# Fitting an antibody to the helices of PhnG

How can one antibody surface accommodate acids, amides and greasy side chains at once? This helical site on PhnG, a protein of the bacterial phosphonate C-P lyase system, presents all three, and any polar group buried there needs a partner to replace its water. All structures and outcomes here are computed predictions, not laboratory measurements.

Target: MNQERQTWLGLLARANRDYLENIWATYNPGVPIQKLAGPETGLVQLNTQACKASVSFQFGEASCTRCVIAIGKIQGYAVHLGSDLRKAELAAYLDAFLQTAPSHQRELVLHPIRQQLELKKAERDQLTAATSVRFYTTQKT

Starting Fv: VH: QVQLVQSGAEVKKPGASVKVSCKAFGYTFTSYYMHWVRQAPGQGLEWVGWIEPSKGFTRYAQKFQGRVTMTRDTSISTAYMELSRLRSDDTAVYYCARDLNLRLYWAFDYWGQGTMVTVSS VL: DIQMTQSPSSVSASVGDRVTIACQASQSIRHFLNWYQQRPGKAPQLLIYKASSLQSGVPSRFSGSGSGTDFTLTINSLQPEDFATYYCQQAYGQPYTFGGGTKLEIK

The predicted pose of the binder on its target:
């Protein structure tokens, strides 16, 4: 597994499901797909530090969904946090597709995911900054 | 306010080419796909293709593959559609239309006013 | 290509009526269905996206429903300005295809 594939596996895991549906509908070759594992949801352990202590401990559990498929000789893999079975299927299909796609086609698929994630990050950073400013300001008065 | 302003009507002979422009106002041009949709007189709507303006990626309906070229100039927020080897059944109003909500849905929320292209001998 | 079939091709109705326009896809398109209104001599305008989500600025008398292959646009309490042709459009797979249109005439 190369560095480029590791990158797009992470992007597909964080992508919007409706986008993956649309892209797969566009690029689906219409050939048989073998389900090798899943899609299936399991639980993963969450670890975090206590608020006032530098001690890591299990804080809870989160859903995690994975899928492995084959299209011909190419295996597609997906894993994401959450319980969306269909998203895992689509991400696995696209992982298989991207392995044989030329680099310009890979970028055509992946670029919108990067843009979406950048917009979501900027939105979160703006909300966090506004909350912090309001909290400090109201506490002083 | 979002606005798409297209170039004026064109009259062409069969075999010629036409290039239609679409200038975008009121939003970040490179953040939204631009689609082209045509409508023959008295007929329905037909999707031609799209361009992603940041990288210049394109996709064309198979019917137009080999005859259409979509380009853009990001410095003036303008998209272009060129259709070559025109025939009489290419006579239509050509619309540019913006994609809704950045790549999530292929819905066209703002449309240009349309450019009539007439192909006659 | 995914074929989109609209019915009826035209309808006449009175102000205040409820009008229903149907759109059928040749294969499942899940919820990837959009509706447009086109007034004579004008560009189309988005009414509904994702089958049932109302576009900003569209009156609440417009509603959409359906999934899979069968979709419906409903106009409750028809108004004079609703005279237009209505198109469905699938956004599931390329080429993105439109229905043949439904021309709505108001008496």
């Amino acid at each position: 597994m190369n560095q480029e594939r590791q990158t797009w596996l992470g992007l597909l895991a964080r992508a919007n499901r409706d986008y993956l549906e649309n892209i797969w509908a566009t690029y689906n070759p219409g050939v048989p797909i073998q389900k090798l594992a899943g899609p299936e949801t399991g639980l993963v352990q969450l670890n975090t530090q206590a608020c006032k202590a530098s001690v890591s401990f299990q804080f809870g559990e989160a859903s995690c969904t994975r899928c492995v498929i084959a299209i011909g000789k190419i295996q597609g893999y997906a894993v994401h946090l959450g319980s969306d079975l269909r998203k895992a299927e689509l991400a696995a299909y696209l992982d298989a597709f991207l392995q044989t796609a030329p680099s310009h086609q890979r970028e055509l698929v992946l670029h919108p995911i990067r843009q979406q994630l950048e917009l979501k990050k900027a939105e979160r950073d703006q909300l966090t900054a506004a909350t912090s400013v309001r909290f400090y300001t109201t506490q002083k008065t | 306010q979002v606005q798409l302003v297209q170039s004026g009507a064109e009259v062409k002979k069969p075999g010629a080419s036409v290039k239609v422009s679409c200038k975008a106002f009121g939003y970040t041009f490179t953040s939204y796909y631009m689609h082209w949709v045509r409508q023959a007189p008295g007929q329905g709507l037909e999707w031609v293709g799209w361009i992603e303006p940041s990288k210049g990626f394109t996709r064309y309906a198979q019917k137009f593959q080999g005859r259409v070229t979509m380009t853009r100039d990001t410095s003036i927020s303008t998209a272009y559609m060129e259709l070559s080897r025109l025939r009489s059944d290419d006579t239509a109003v050509y619309y540019c239309a913006r994609d809704l909500n950045l790549r999530l849905y292929w819905a066209f929320d703002y449309w240009g006013q349309g450019t009539m292209v007439t192909v006659s001998s | 290509d995914i074929q989109m079939t609209q019915s009826p091709s035209s309808v006449s109705a009175s102000v205040g009526d409820r009008v229903t326009i149907a759109c059928q896809a040749s294969q499942s398109i899940r919820h990837f269905l959009n509706w447009y209104q086109q007034r004579p001599g004008k560009a189309p305008q988005l009414l509904i996206y994702k089958a049932s989500s109302l576009q900003s600025g569209v009156p609440s008398r417009f509603s959409g429903s359906g999934s899979g292959t069968d979709f419906t646009l409903t106009i409750n309490s028809l108004q004079p300005e609703d005279f237009a042709t209505y198109y469905c459009q699938q956004a599931y797979g390329q080429p993105y295809t439109f229905g043949g249109g439904t021309k709505l005439e108001i008496k």

Numbering is sequential along each chain. Antibody residues are marked heavy or light; the rest belong to PhnG. Each mutant is built from and compared with the template, the best design so far.

## 1. Heavy R103S/W106V

Problem: Heavy R103 grazes Q116, while heavy W106 lies against N22 and hydrogen-bonds to it. Is this pair of mutations positive, negative or null for affinity?

Solution: Negative, the prediction says, with no reliable pose. Valine probably cannot replace the indole's broad face or hydrogen bond, though serine may also cost something.

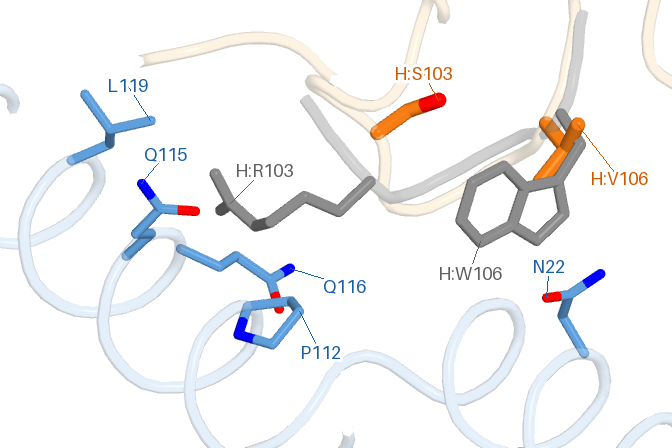
Heavy R103S/W106V overlaid on the template's pose near N22 and Q116, with old side chains gray, new ones orange and target residues blue. Throughout, dashed lines are the polar contacts of just the one model drawn; the discussion ignores those that don't recur across predictions.

## 2. Heavy R103Q/light Y92I

Problem: Heavy R103 brushes Q116, and light Y92 rests on A25. What would you expect from these mutations?

Solution: Expect much weaker predicted binding. The pose is uncertain, but branched isoleucine may cover little A25 less well than a flat ring. Losing arginine could matter too.

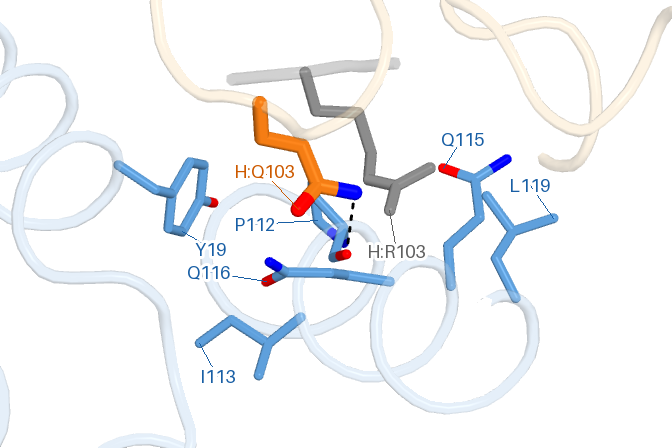
Heavy R103Q near Q115, Q116 and L119.

## 3. Heavy K55L/R103Q

Problem: Heavy K55 leans on H111, and heavy R103 skims Q116. Does this mutant show enhanced affinity over the template?

Solution: No, predicted affinity is greatly diminished. Both mutations remove a positive charge, a possible cause that no dependable structure confirms.

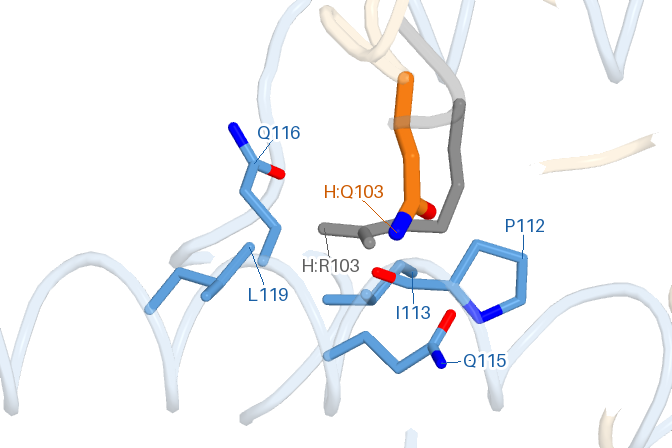
Heavy R103Q overlaid on the template's pose near Q116 and L119.

## 4. Heavy S31T/F57Y

Problem: Heavy S31 has no steady partner, while heavy F57 sits against E107 and L108. Would these mutations hurt binding?

Solution: No, they are predicted to help, and this mutant becomes the template. Heavy Y57 keeps both contacts and adds H111, while heavy T31 stays unengaged. Heavy E52 gains a hydrogen bond to Q115, and heavy S54 one to H111. Tyrosine's polar tip plausibly settles the loop on this partly polar patch, although neither mutation is tested alone.

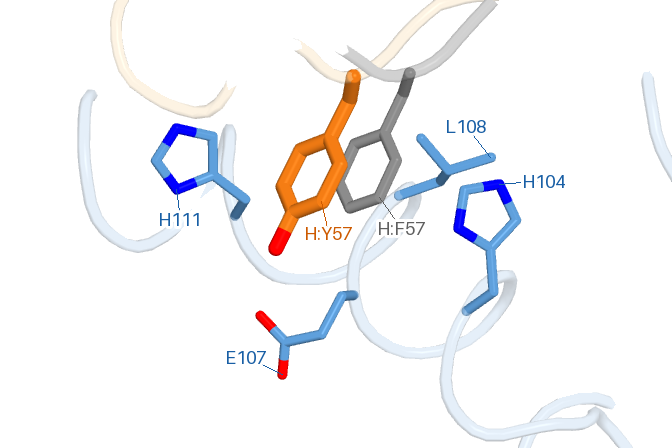
Heavy F57Y beside E107, L108 and H111.

## 5. Light F32N/K50Y

Problem: Light F32 covers D18 and E21, and light K50 forms a salt bridge with D18. Is the change positive, negative or null for affinity?

Solution: Strongly negative, by prediction. No clear pose emerges, but giving up both an aromatic cover and a countercharge probably suits these acids poorly.

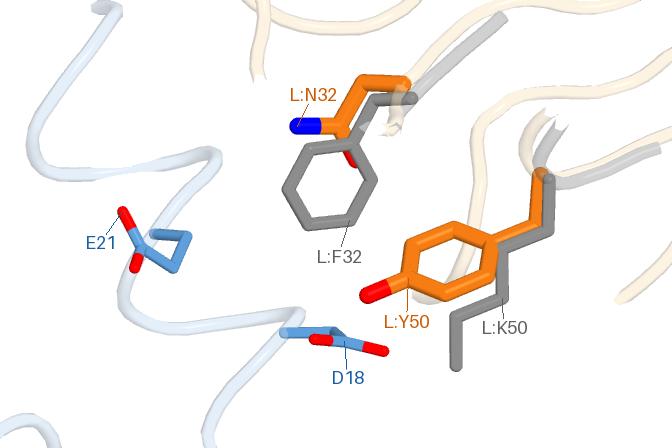
Light F32N/K50Y overlaid on the template's pose beside D18 and E21.

## 6. Heavy R103D/light R30W

Problem: Heavy R103 now lacks a steady contact. Light R30 forms a salt bridge with E21, close to the similarly charged R86. What would you expect here?

Solution: Expect far weaker modelled binding, with the placement unresolved. Tryptophan cannot keep the salt bridge, which may outweigh any relief from R86. The new aspartate might also be unwelcome.

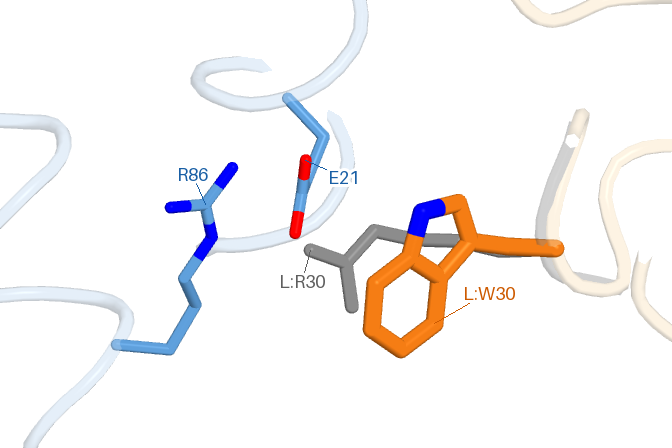
Light R30W overlaid on the template's pose near E21 and R86.

## 7. Heavy T58F/W106S

Problem: Heavy T58 just reaches L108, and heavy W106 presses against Y19 and N22. Is affinity enhanced in this mutant?

Solution: No, computed affinity falls sharply, and the geometry is uncertain. Serine likely leaves a hollow where the indole sat; phenylalanine's share is unknown.

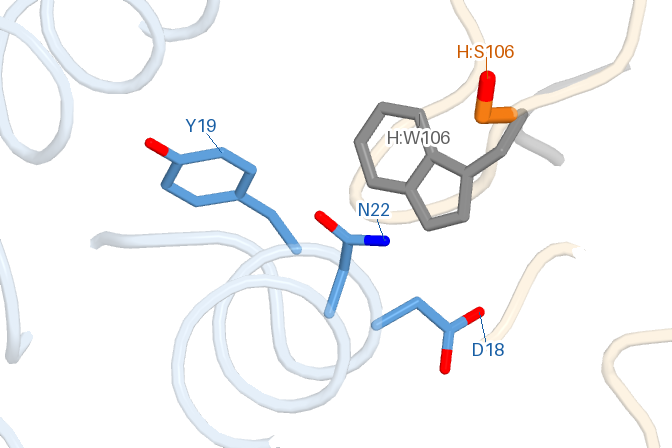
Heavy W106S overlaid on the template's pose by D18, Y19 and N22.

## 8. Heavy L104G/light R30K

Problem: Heavy L104 has no stable contact in this template, while light R30 pairs with E21 near R86. Would these mutations hurt binding?

Solution: No, they are predicted to help greatly, and both enter the template. Light K30 keeps the salt bridge, still near R86, and heavy G104 has no steady partner. The heavy N101 backbone gains a hydrogen bond to Q116, heavy L102 trades Q116 for P112, and heavy E52 settles against Q115. Glycine's flexibility may let the loop reseat, though lysine could contribute too.

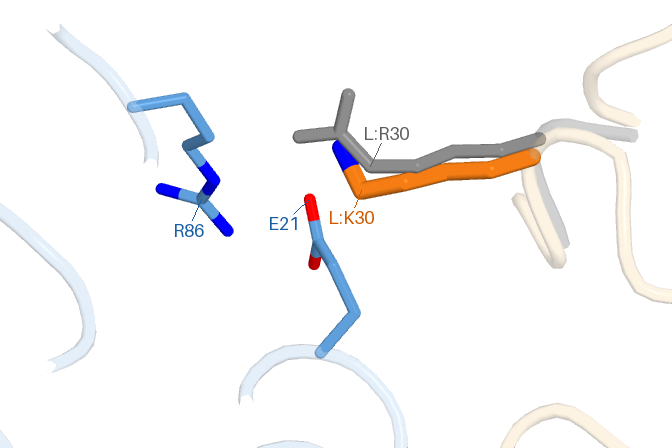
Light R30K with E21 and R86.

## 9. Heavy W106Y/light F32W

Problem: Heavy W106 spans D18, Y19 and N22, while light F32 meets D18 and E21. Are these ring swaps positive, negative or null for affinity?

Solution: Predicted to be very negative, without a trustworthy pose. One ring shrinks and the other grows, suggesting that shape matters at one or both positions.

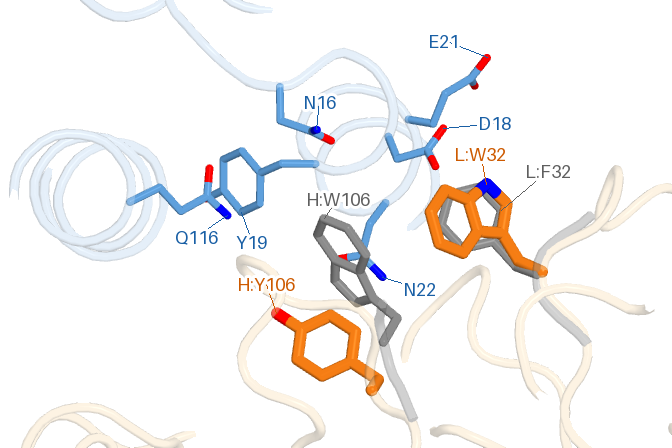
Heavy W106Y/light F32W overlaid on the template's pose near D18, Y19, E21 and N22.

## 10. Heavy R103K/light A91L

Problem: Heavy R103 now lies against L119, and the light A91 backbone hydrogen-bonds to N22. What would you expect from this pair?

Solution: Expect a large drop in predicted binding. Heavy K103 only grazes L119, light L91 keeps the backbone bond, and heavy W50 gains contact with L108. Looser packing or leucine's bulk may be responsible, but the contacts hardly explain so large a loss.

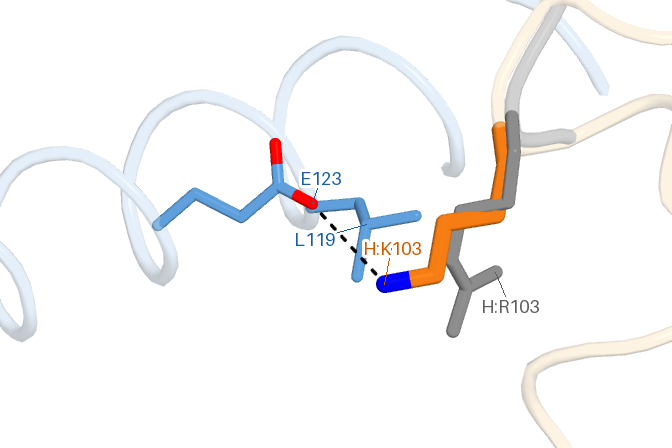
Heavy R103K near L119 and E123.

## 11. Heavy Y57N/L102S

Problem: Heavy Y57 touches E107, L108 and H111, and heavy L102 nestles against P112 and Q115. Does this mutant improve on the template's affinity?

Solution: No, predicted affinity is much diminished. The complex cannot be placed with confidence, but two small polar side chains presumably surrender nonpolar contact along this helix.

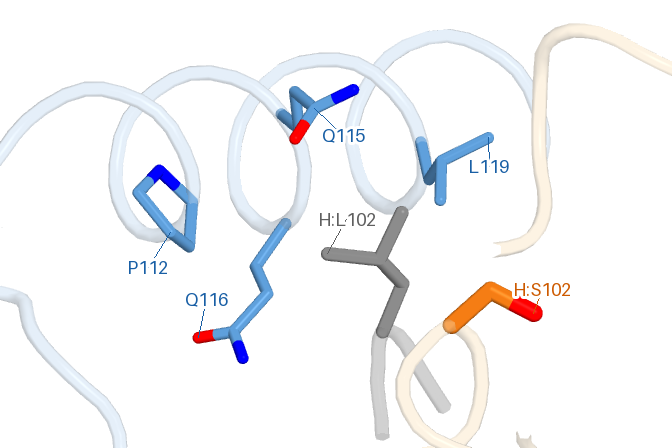
Heavy L102S overlaid on the template's pose near P112 and Q115.

## 12. Heavy K55V/light Q94M

Problem: Heavy K55 rests on H111. Light Q94 touches T26 and hydrogen-bonds to it through the backbone. Would these mutations hurt binding?

Solution: Yes, they are predicted to hurt badly, leaving the pose in doubt. Valine may fall short of H111, and methionine may suit polar T26 less well than glutamine does.

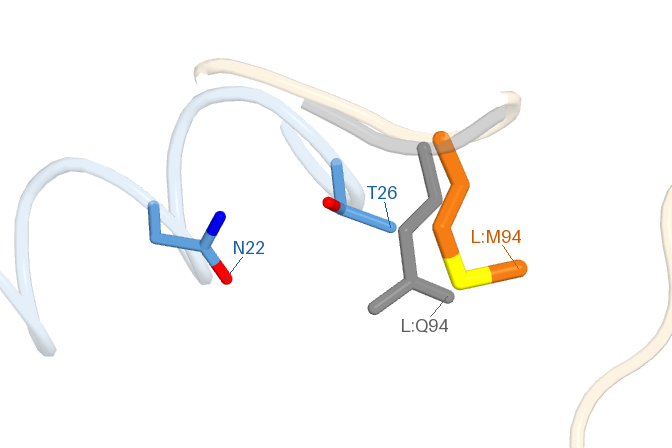
Light Q94M overlaid on the template's pose near N22 and T26.

## 13. Heavy L102W/light K30H

Problem: Heavy L102 contacts P112 and Q115, and light K30 pairs with E21. Is the change positive, negative or null for affinity?

Solution: Heavily negative in the prediction, with no settled arrangement. Tryptophan may crowd the helix, while mostly neutral histidine is a poor salt-bridge partner.

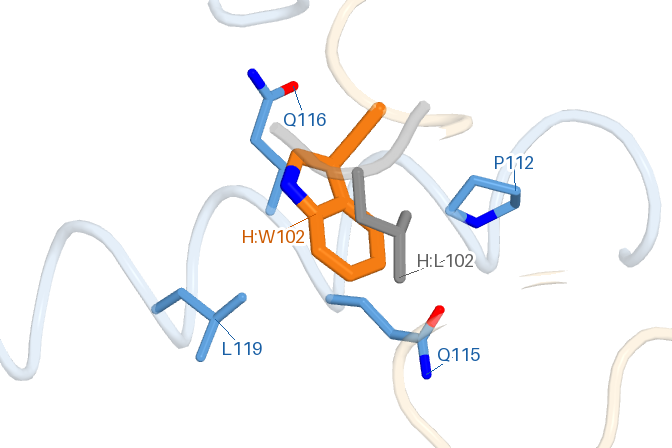
Heavy L102W among P112, Q115, Q116 and L119.

## 14. Heavy Y33I/L102W

Problem: Heavy Y33 brushes P112 and Q115, where heavy L102 packs. What would you expect from mutating both?

Solution: Expect far weaker computed binding and an uncertain pose. A second loss involving heavy L102W suggests limited room there, although each mutant carries another mutation.

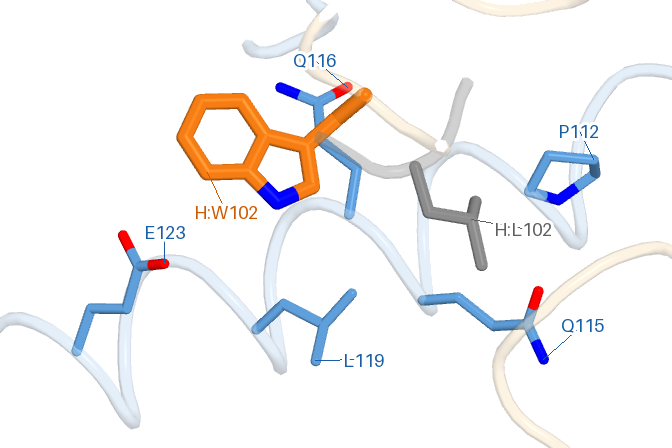
Heavy L102W near P112, Q115 and E123.

## What PhnG wants from a binder

The best design is mutant 8, carrying heavy S31T/F57Y/L104G and light R30K. It is predicted to bind far better than the start, with a confidently modelled interface.

Final Fv: VH: QVQLVQSGAEVKKPGASVKVSCKAFGYTFTTYYMHWVRQAPGQGLEWVGWIEPSKGYTRYAQKFQGRVTMTRDTSISTAYMELSRLRSDDTAVYYCARDLNLRGYWAFDYWGQGTMVTVSS VL: DIQMTQSPSSVSASVGDRVTIACQASQSIKHFLNWYQQRPGKAPQLLIYKASSLQSGVPSRFSGSGSGTDFTLTINSLQPEDFATYYCQQAYGQPYTFGGGTKLEIK

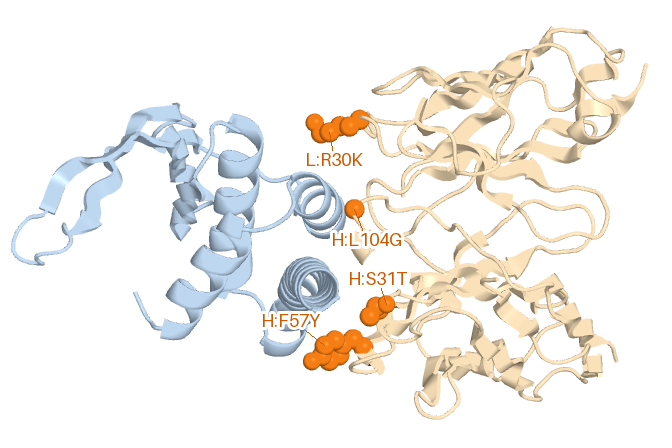
The final complex, with PhnG pale blue, the antibody pale orange and side chains that differ from the start as orange spheres.

Because the mutations come in pairs, preferences at single positions are inferences. From D18 to T26, the predictions favor fitted rings at heavy W106, light F32 and light Y92, a positive charge at light 30 facing E21, and polar light Q94. N22 takes hydrogen bonds from light Y96 and the backbones of light A91 and Y92.

From E107 to L119, they favor tyrosine at heavy 57, long side chains at heavy K55 and R103, and a medium-sized hydrophobe at heavy 102. Polar heavy E52 and S54 bond to Q115, and glycine at heavy 104 may give its loop room to fit.

The predictions argue against shrinking the contact rings, removing positive charges near the target's acids, and adding bulk at heavy 102, light 32 or light 91.